Side-chain swaps in a minibinder against a nucleotidyltransferase

The binder covered a mostly helical patch of a nucleotidyltransferase, where charged side chains lay among nonpolar ones, along with a neighboring loop. The structures and binding effects described here were all computed, and none was measured in a laboratory.

Target sequence: MERLRQRYEDAKRALKTLEEVINEPYSLVVRDATIQRFEYTFEAVWKFLREYLRNKEGIICNSPKSCFRETFGLGFLKEEEAAEFLEMTDRRNETSHTYKEEVAQLIYSKTKGYFFLMQNLVNKLVDKL

Starting binder, 63 residues: SENVSDEERRELRRLARAALREIELGRDRRRMMAQVRRAAGAGASFDELANILRAWYRVFSEP

Here is the predicted structure of the unmutated complex.
């Protein structure tokens, strides 16, 4: 429980920082901040999910995609939501390549939608505690 | 069962095999089949059963 609470607090804090930037007017500085905050928010959220699955469901998953598939299998994500989280994982894995303009623009263009998906998942998991 | 024709039953088996080819872990395979079985026992239509199988296929067929 203590580890699960710590993961939740990390995810909540990360989501707050991402929320603060997703509605700022576009600039290259805002885009860089948005992508950085997406990157660490994604890490915090999937690690919270991983700990939730281990602690509350007895499920071991060691990658973001495996954790999202387990969450779908439990019925906590609809098909469309699960598909979005799988695609989000690909965008997260591409964050090291944002020196490429097309990669940075793609990730940035999707981050607001990803924020709401991640916020909704975290809220749903907390409601089950 | 009695809510689906023989042709529809053959199609459901095809969809199930396609999804099972994408699902590596036995527990995930069992979860899919349990969901289908529960829906069938509740009187789900062919379309509803097919949609369950297609959802599992889509989620597990991602690279």
């Amino acid at each position: 429980m203590e580890r699960l609470r710590q993961r939740y607090e990390d995810a909540k804090r990360a989501l707050k920082t991402l929320e603060e930037v997703i509605n700022e007017p576009y600039s290259l500085v805002v885009r860089d901040a948005t992508i950085q905050r997406f990157e660490y928010t994604f890490e915090a959220v999937w690690k919270f999910l991983r700990e939730y699955l281990r602690n509350k469901e007895g499920i071991i998953c060691n990658s973001p995609k495996s954790c999202f598939r387990e969450t779908f299998g439990l019925g906590f994500l609809k098909e469309e939501e699960a598909a979005e989280f799988l695609e989000m994982t690909d965008r997260r894995n591409e964050t090291s390549h944002t020196y490429k303009e097309e990669v940075a623009q793609l990730i940035y263009s999707k981050t607001k939608g990803y924020f709401f998906l991640m916020q909704n998942l975290v809220n749903k998991l907390v409601d089950k505690l | 069962s009695e809510n689906v024709s023989d042709e529809e039953r053959r199609e459901l088996r095809r969809l199930a095999r396609a999804a099972l080819r994408e699902i590596e872990l036995g527990r995930d395979r069992r979860r899919m089949m349990a969901q289908v079985r529960r829906a069938a026992g509740a009187g789900a239509s062919f379309d509803e059963l097919a949609n369950i199988l297609r959802a599992w296929y889509r989620v597990f067929s991602e690279p």

Each candidate carried one swap and was compared with the baseline, meaning the best design up to that point.

The first candidate carried D28Q, in the binder's second helix, where Asp28 sat near the like charge of target Glu70. The swap was expected to lower affinity sharply. No reliable binding pose emerged even though the negative charge was gone, so glutamine's extra length may have been a poor fit.

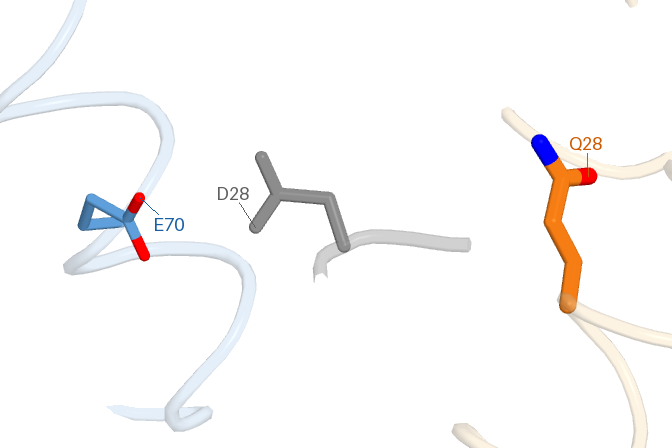
D28Q laid onto the baseline pose near target Glu70, with the old side chain gray, the new one orange and target residues blue. Throughout, dashed lines are the polar contacts of just the one model drawn; the description keeps to bonds found in a majority of the models.

W56Y changed a tryptophan in the binder's third helix that rested against target Phe72 and Gly73. Taken on its own, it appeared to strongly disfavor binding in the model. The binder could not be placed with confidence. Glycine leaves the target's backbone exposed, and tyrosine probably covered that surface less well than the broad indole ring had.

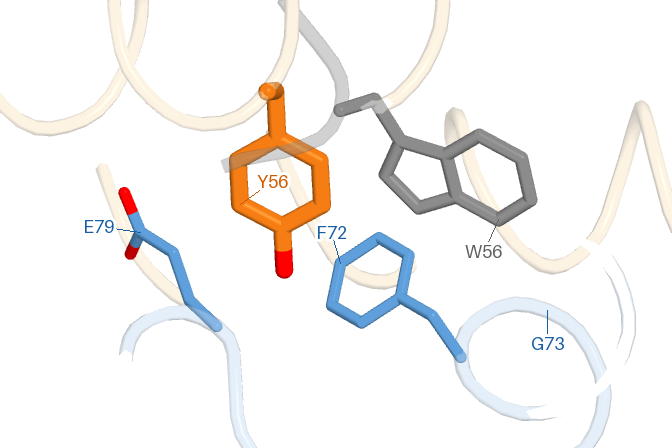
W56Y with target Phe72, Gly73 and Glu79.

P63L replaced the binder's C-terminal proline, whose backbone hydrogen-bonded to target Lys65. In silico, affinity declined steeply relative to the baseline, and no convincing complex was found. Leucine could in principle make the same backbone bond, so proline's rigidity may have been what held the tail in position.

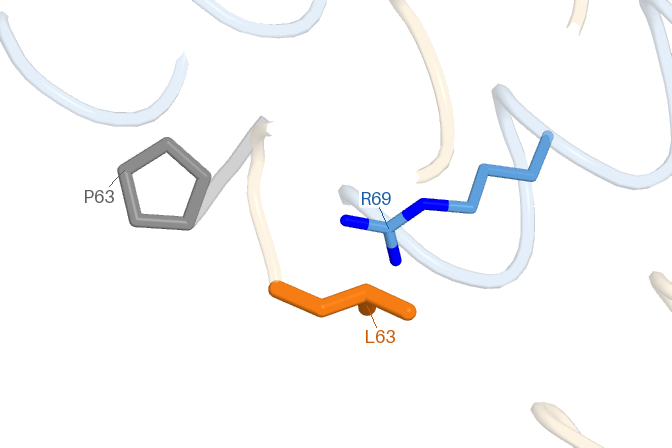
P63L with target Arg69.

D28S returned to the binder aspartate lying close to target Glu70. This swap was expected to raise affinity, and it entered the baseline. Ser28 only grazed Glu70. Relief of charge repulsion was a likely contributor, but glutamine had removed the charge too, which suggested that the replacement also had to be short.

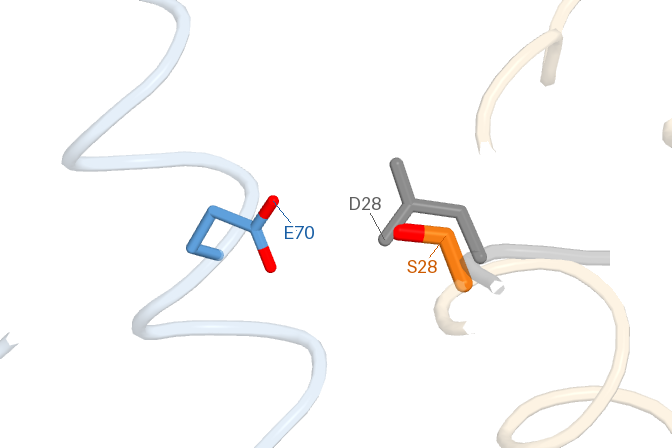
D28S with target Glu70.

F60L altered a third-helix phenylalanine that lay against target Arg69 and Phe72. By itself, it appeared to weigh heavily against predicted binding. The candidate had no dependable pose. A flat ring can lie along both an arginine and another ring, and leucine, although also hydrophobic, probably could not reproduce that fit.

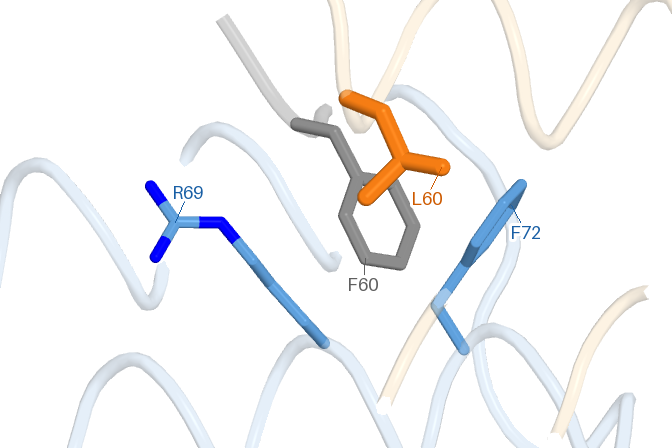
F60L with target Arg69 and Phe72.

R58S removed a third-helix arginine that both leaned on target Glu79 and formed a salt bridge with it. Computed affinity fell far below the baseline's, and the binder's placement became uncertain. Serine has neither the charge nor the reach of arginine, and either loss could have mattered beside this acidic residue.

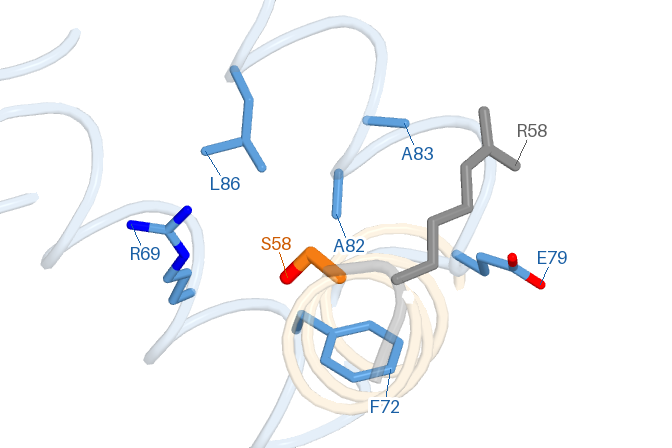
R58S laid onto the baseline pose, with target residues including Phe72, Glu79 and Ala83.

V59I enlarged a third-helix valine that sat among target Arg69, Phe72, Glu79 and Ala82, its backbone hydrogen-bonded to Arg69. The swap was predicted to raise affinity and was carried forward with D28S. Binder Ile59 kept all those contacts and also reached target Ala83. The extra carbon seemed to fill spare room while preserving valine's branching next to the backbone.

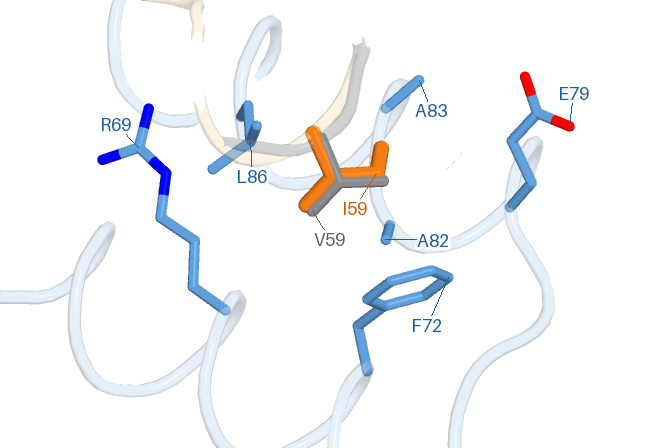
V59I among target Arg69, Phe72, Glu79, Ala82, Ala83 and Leu86.

S28M put methionine in place of the binder serine that lightly touched target Glu70. In isolation, it appeared to strongly disfavor modelled binding. Met28 pressed against Glu70, but binder Glu24 now lay near that same negative charge, and binder Arg31 lost contact with target Gly73. The longer side chain may have shifted the second helix into a poorer position.

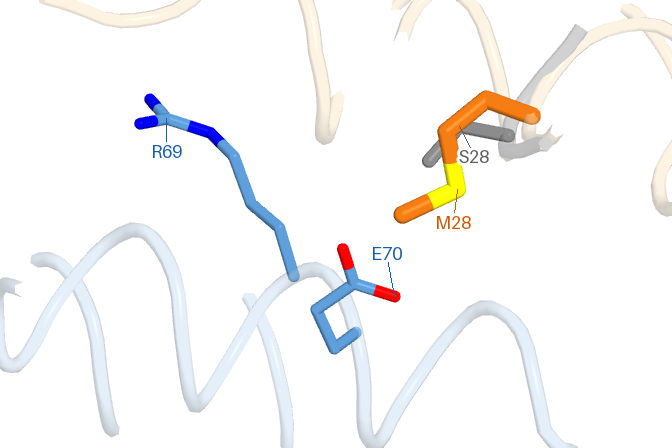
S28M with target Arg69 and Glu70.

A55F introduced a ring at a third-helix alanine that sat against target Glu79. In silico, this candidate's affinity dropped far below that of the baseline. No trustworthy pose was obtained. The helix probably approached the target too closely here to accommodate phenylalanine.

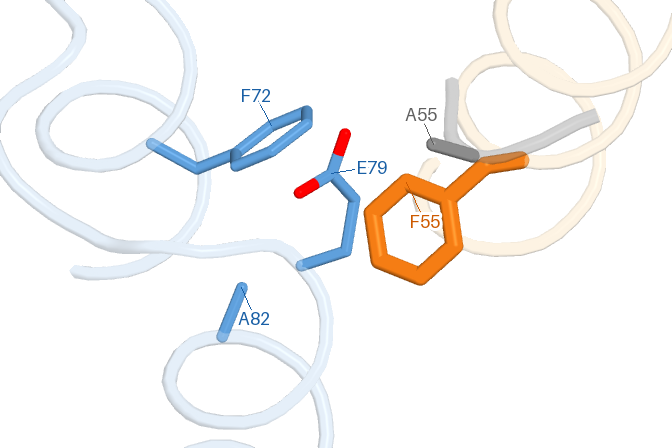
A55F with target Phe72, Glu79 and Ala82.

I59F changed the binder isoleucine nestled among target Arg69, Phe72, Glu79, Ala82 and Ala83. It was expected to lower affinity greatly, and the complex was no longer modelled with confidence. A hollow that had accepted one more carbon was presumably too small, or the wrong shape, for a rigid aromatic ring.

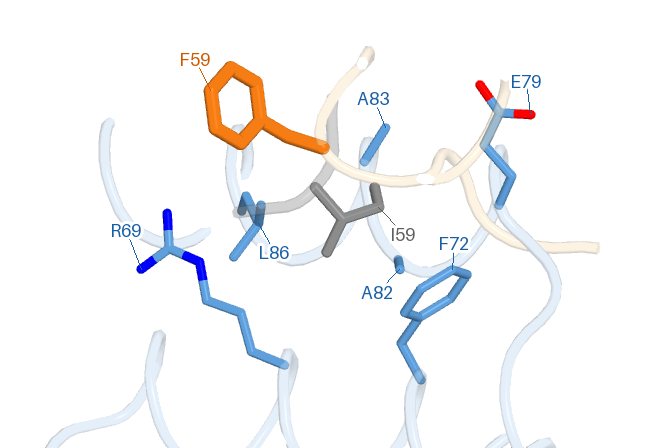
I59F laid onto the baseline pose among target Arg69, Phe72, Glu79, Ala82, Ala83 and Leu86.

F60V put valine where the binder's phenylalanine met target Arg69 and Phe72. Taken alone, it appeared highly unfavorable to predicted binding. As with leucine, no well-defined pose resulted. The two aliphatic replacements together suggested that the site called for the size or flat face of the ring.

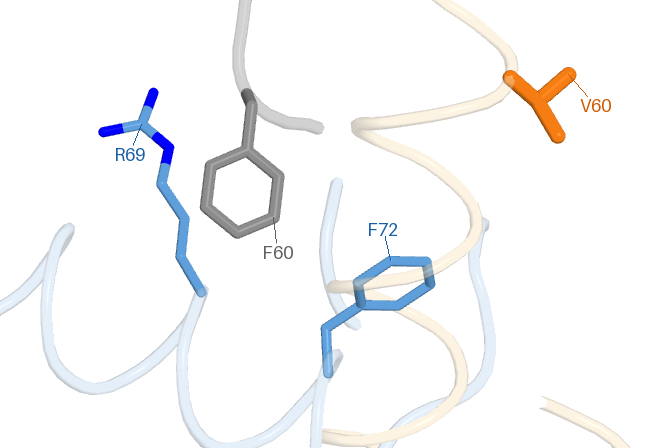
F60V laid onto the baseline pose beside target Arg69 and Phe72.

R58S was tried again, now on the baseline containing V59I, where binder Arg58 lay against target Glu79 and formed salt bridges with both Glu79 and Glu80. Computed affinity declined sharply, and again the binder could not be reliably placed. The isoleucine next door apparently did not make up for losing arginine's pairing with these acids.

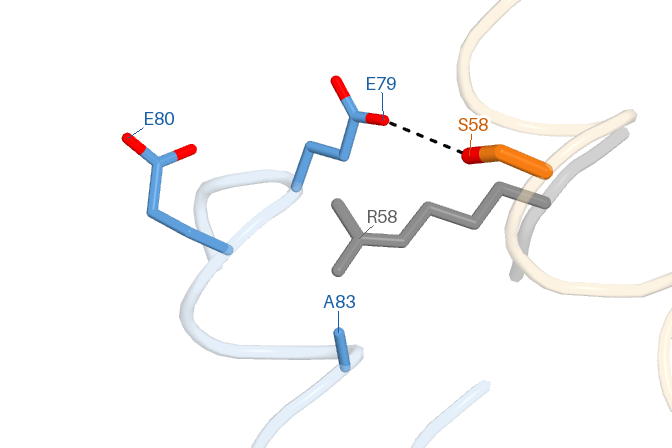
R58S with target Glu79, Glu80 and Ala83.

S28R placed a positive charge where the binder's serine brushed target Glu70. The swap was expected to reduce affinity by a large margin. Arg28 did form a salt bridge with Glu70, and binder Ala55 gained contact with target Phe72. However, binder Glu24 came close to Glu70, while binder Arg27 and Arg31 lost their contacts with target Ile59 and Gly73, respectively. The resemblance to S28M suggested that a long side chain here disturbed its neighbors by more than a salt bridge could repay.

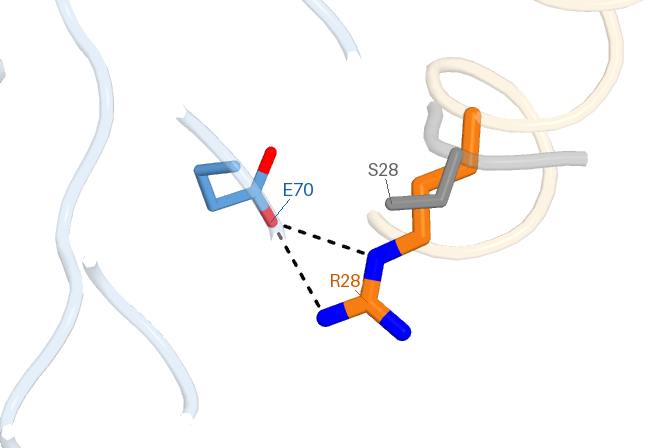
S28R with target Glu70.

I59L exchanged the binder isoleucine touching target Arg69, Phe72, Glu79, Ala82 and Ala83 for its isomer. On its own, this appeared to strongly disfavor binding in the model. Leu59 kept the backbone hydrogen bond to Arg69 but no longer packed against that residue, and binder Phe60 lost contact with target Phe72. Since the volume was unchanged, the position of the branch was the likely cause.

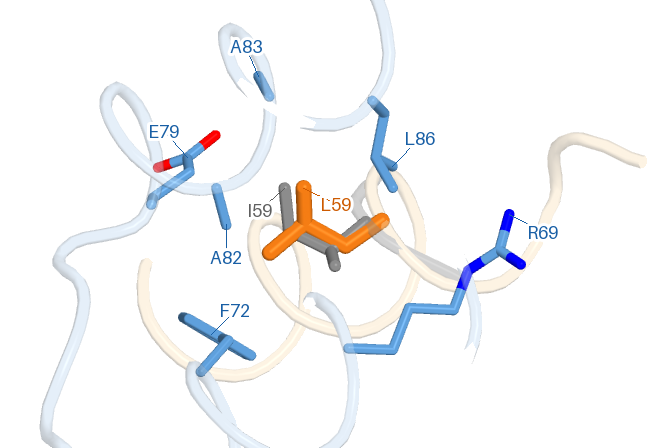
I59L among target Arg69, Phe72, Glu79, Ala82, Ala83 and Leu86.

A55S added a hydroxyl to the binder alanine beside target Glu79. In silico, affinity was about on par with the baseline, which kept its alanine. Ser55 stayed against Glu79 and also hydrogen-bonded to it. Serine seemed small enough to fit, but the new bond may only have offset the cost of taking polar groups away from water.

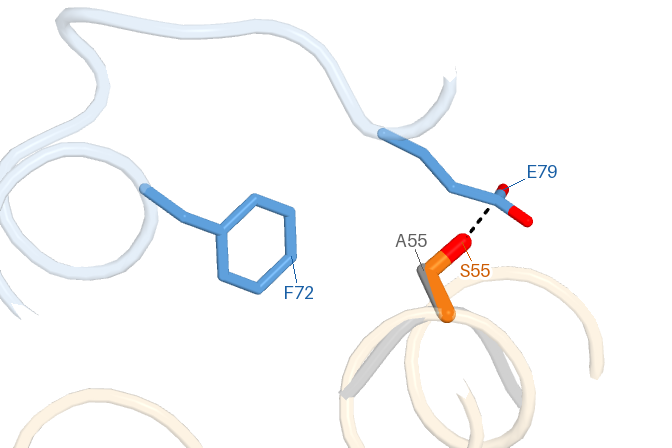
A55S with target Phe72 and Glu79.

W56L put leucine in place of the binder tryptophan covering target Phe72 and Gly73. It was predicted to lower affinity severely, and it yielded no credible pose. Together with the tyrosine result, this suggested that being aromatic or hydrophobic was not enough without the breadth of the indole.

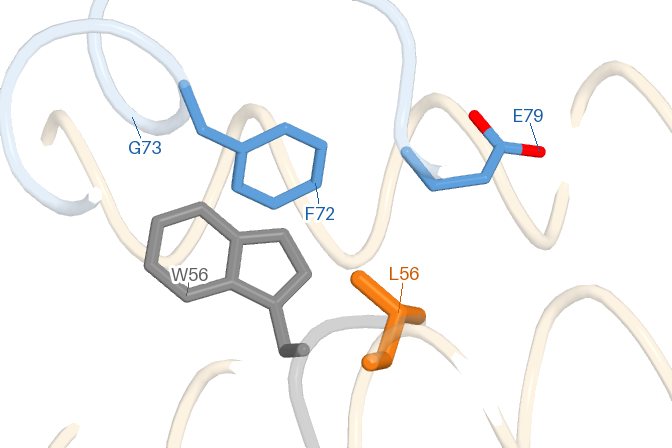
W56L with target Phe72, Gly73 and Glu79.

A55M lengthened the binder alanine that touched target Glu79. Taken by itself, it appeared to be very unfavorable to computed binding. The bound arrangement was left uncertain. With serine tolerated and both phenylalanine and flexible methionine disfavored, lack of room was the simplest reading.

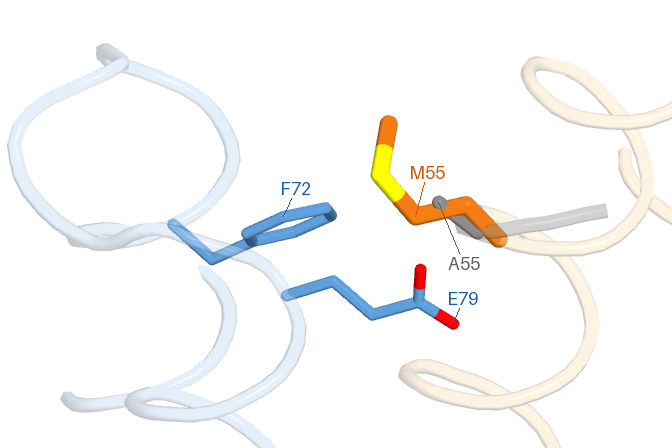
A55M with target Phe72 and Glu79.

L25K changed a leucine in the loop before the binder's second helix, which made only glancing contact with target Glu70. In silico, affinity improved over the baseline, and the swap was kept. Lys25 hydrogen-bonded to the backbone of target Ile60. Binder Arg27 gave up its salt bridge with Glu70 and bonded to the backbone of target Glu57 and Gly58, while binder Ser28 gained a hydrogen bond to Glu70 and binder Arg31 lost contact with target Gly73. Lysine and arginine are well suited to donating hydrogen bonds to exposed carbonyls, so the gain plausibly came from this rearranged network along the target's loop.

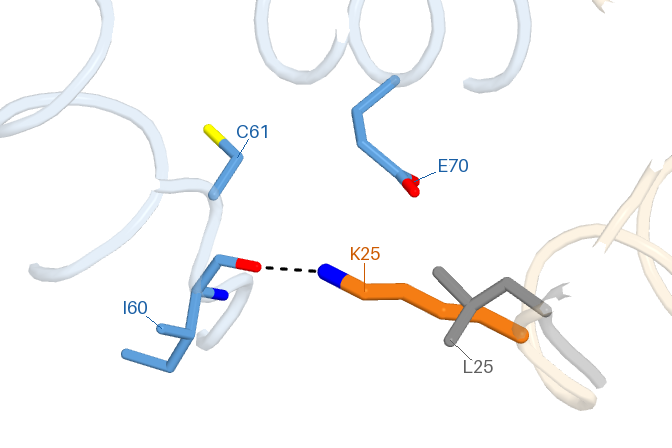
L25K with target Ile60, Cys61 and Glu70.

The best design overall combined L25K, D28S and V59I. It was predicted to bind far better than the starting design, and its interface was modelled with confidence.

Final binder: SENVSDEERRELRRLARAALREIEKGRSRRRMMAQVRRAAGAGASFDELANILRAWYRIFSEP

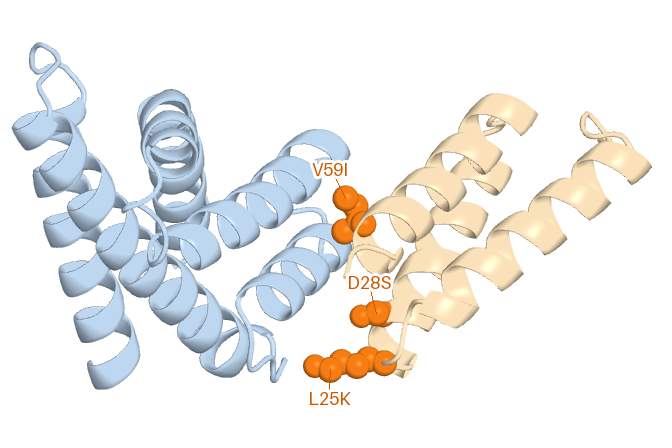
The whole final complex, with the target pale blue, the binder pale orange and the side chains that differ from the start as orange spheres.

The predictions favored a binder whose third helix fitted closely around target Phe72. On the binder, that meant tryptophan at 56 over target Phe72 and Gly73, phenylalanine at 60 against target Arg69 and Phe72, and a beta-branched residue at 59, preferably isoleucine, which reached target Ala83. They also favored arginine at 58 for target Glu79 and Glu80, a small alanine or serine at 55, and proline at the end of the tail near target Lys65.

Around the second helix, the predictions favored polar contacts: lysine at 25 and arginine at 27 bonding to the backbone in and beside the target's loop, and a short serine at 28 next to target Glu70. Binder Arg31 also paired with Glu70, though neither it nor Arg27 was ever swapped. The changes to avoid, by these predictions, were long side chains at 28 even when oppositely charged to Glu70, bulk at 55, smaller residues at 56 or 60, serine at 58, leucine or phenylalanine at 59, and leucine at 63.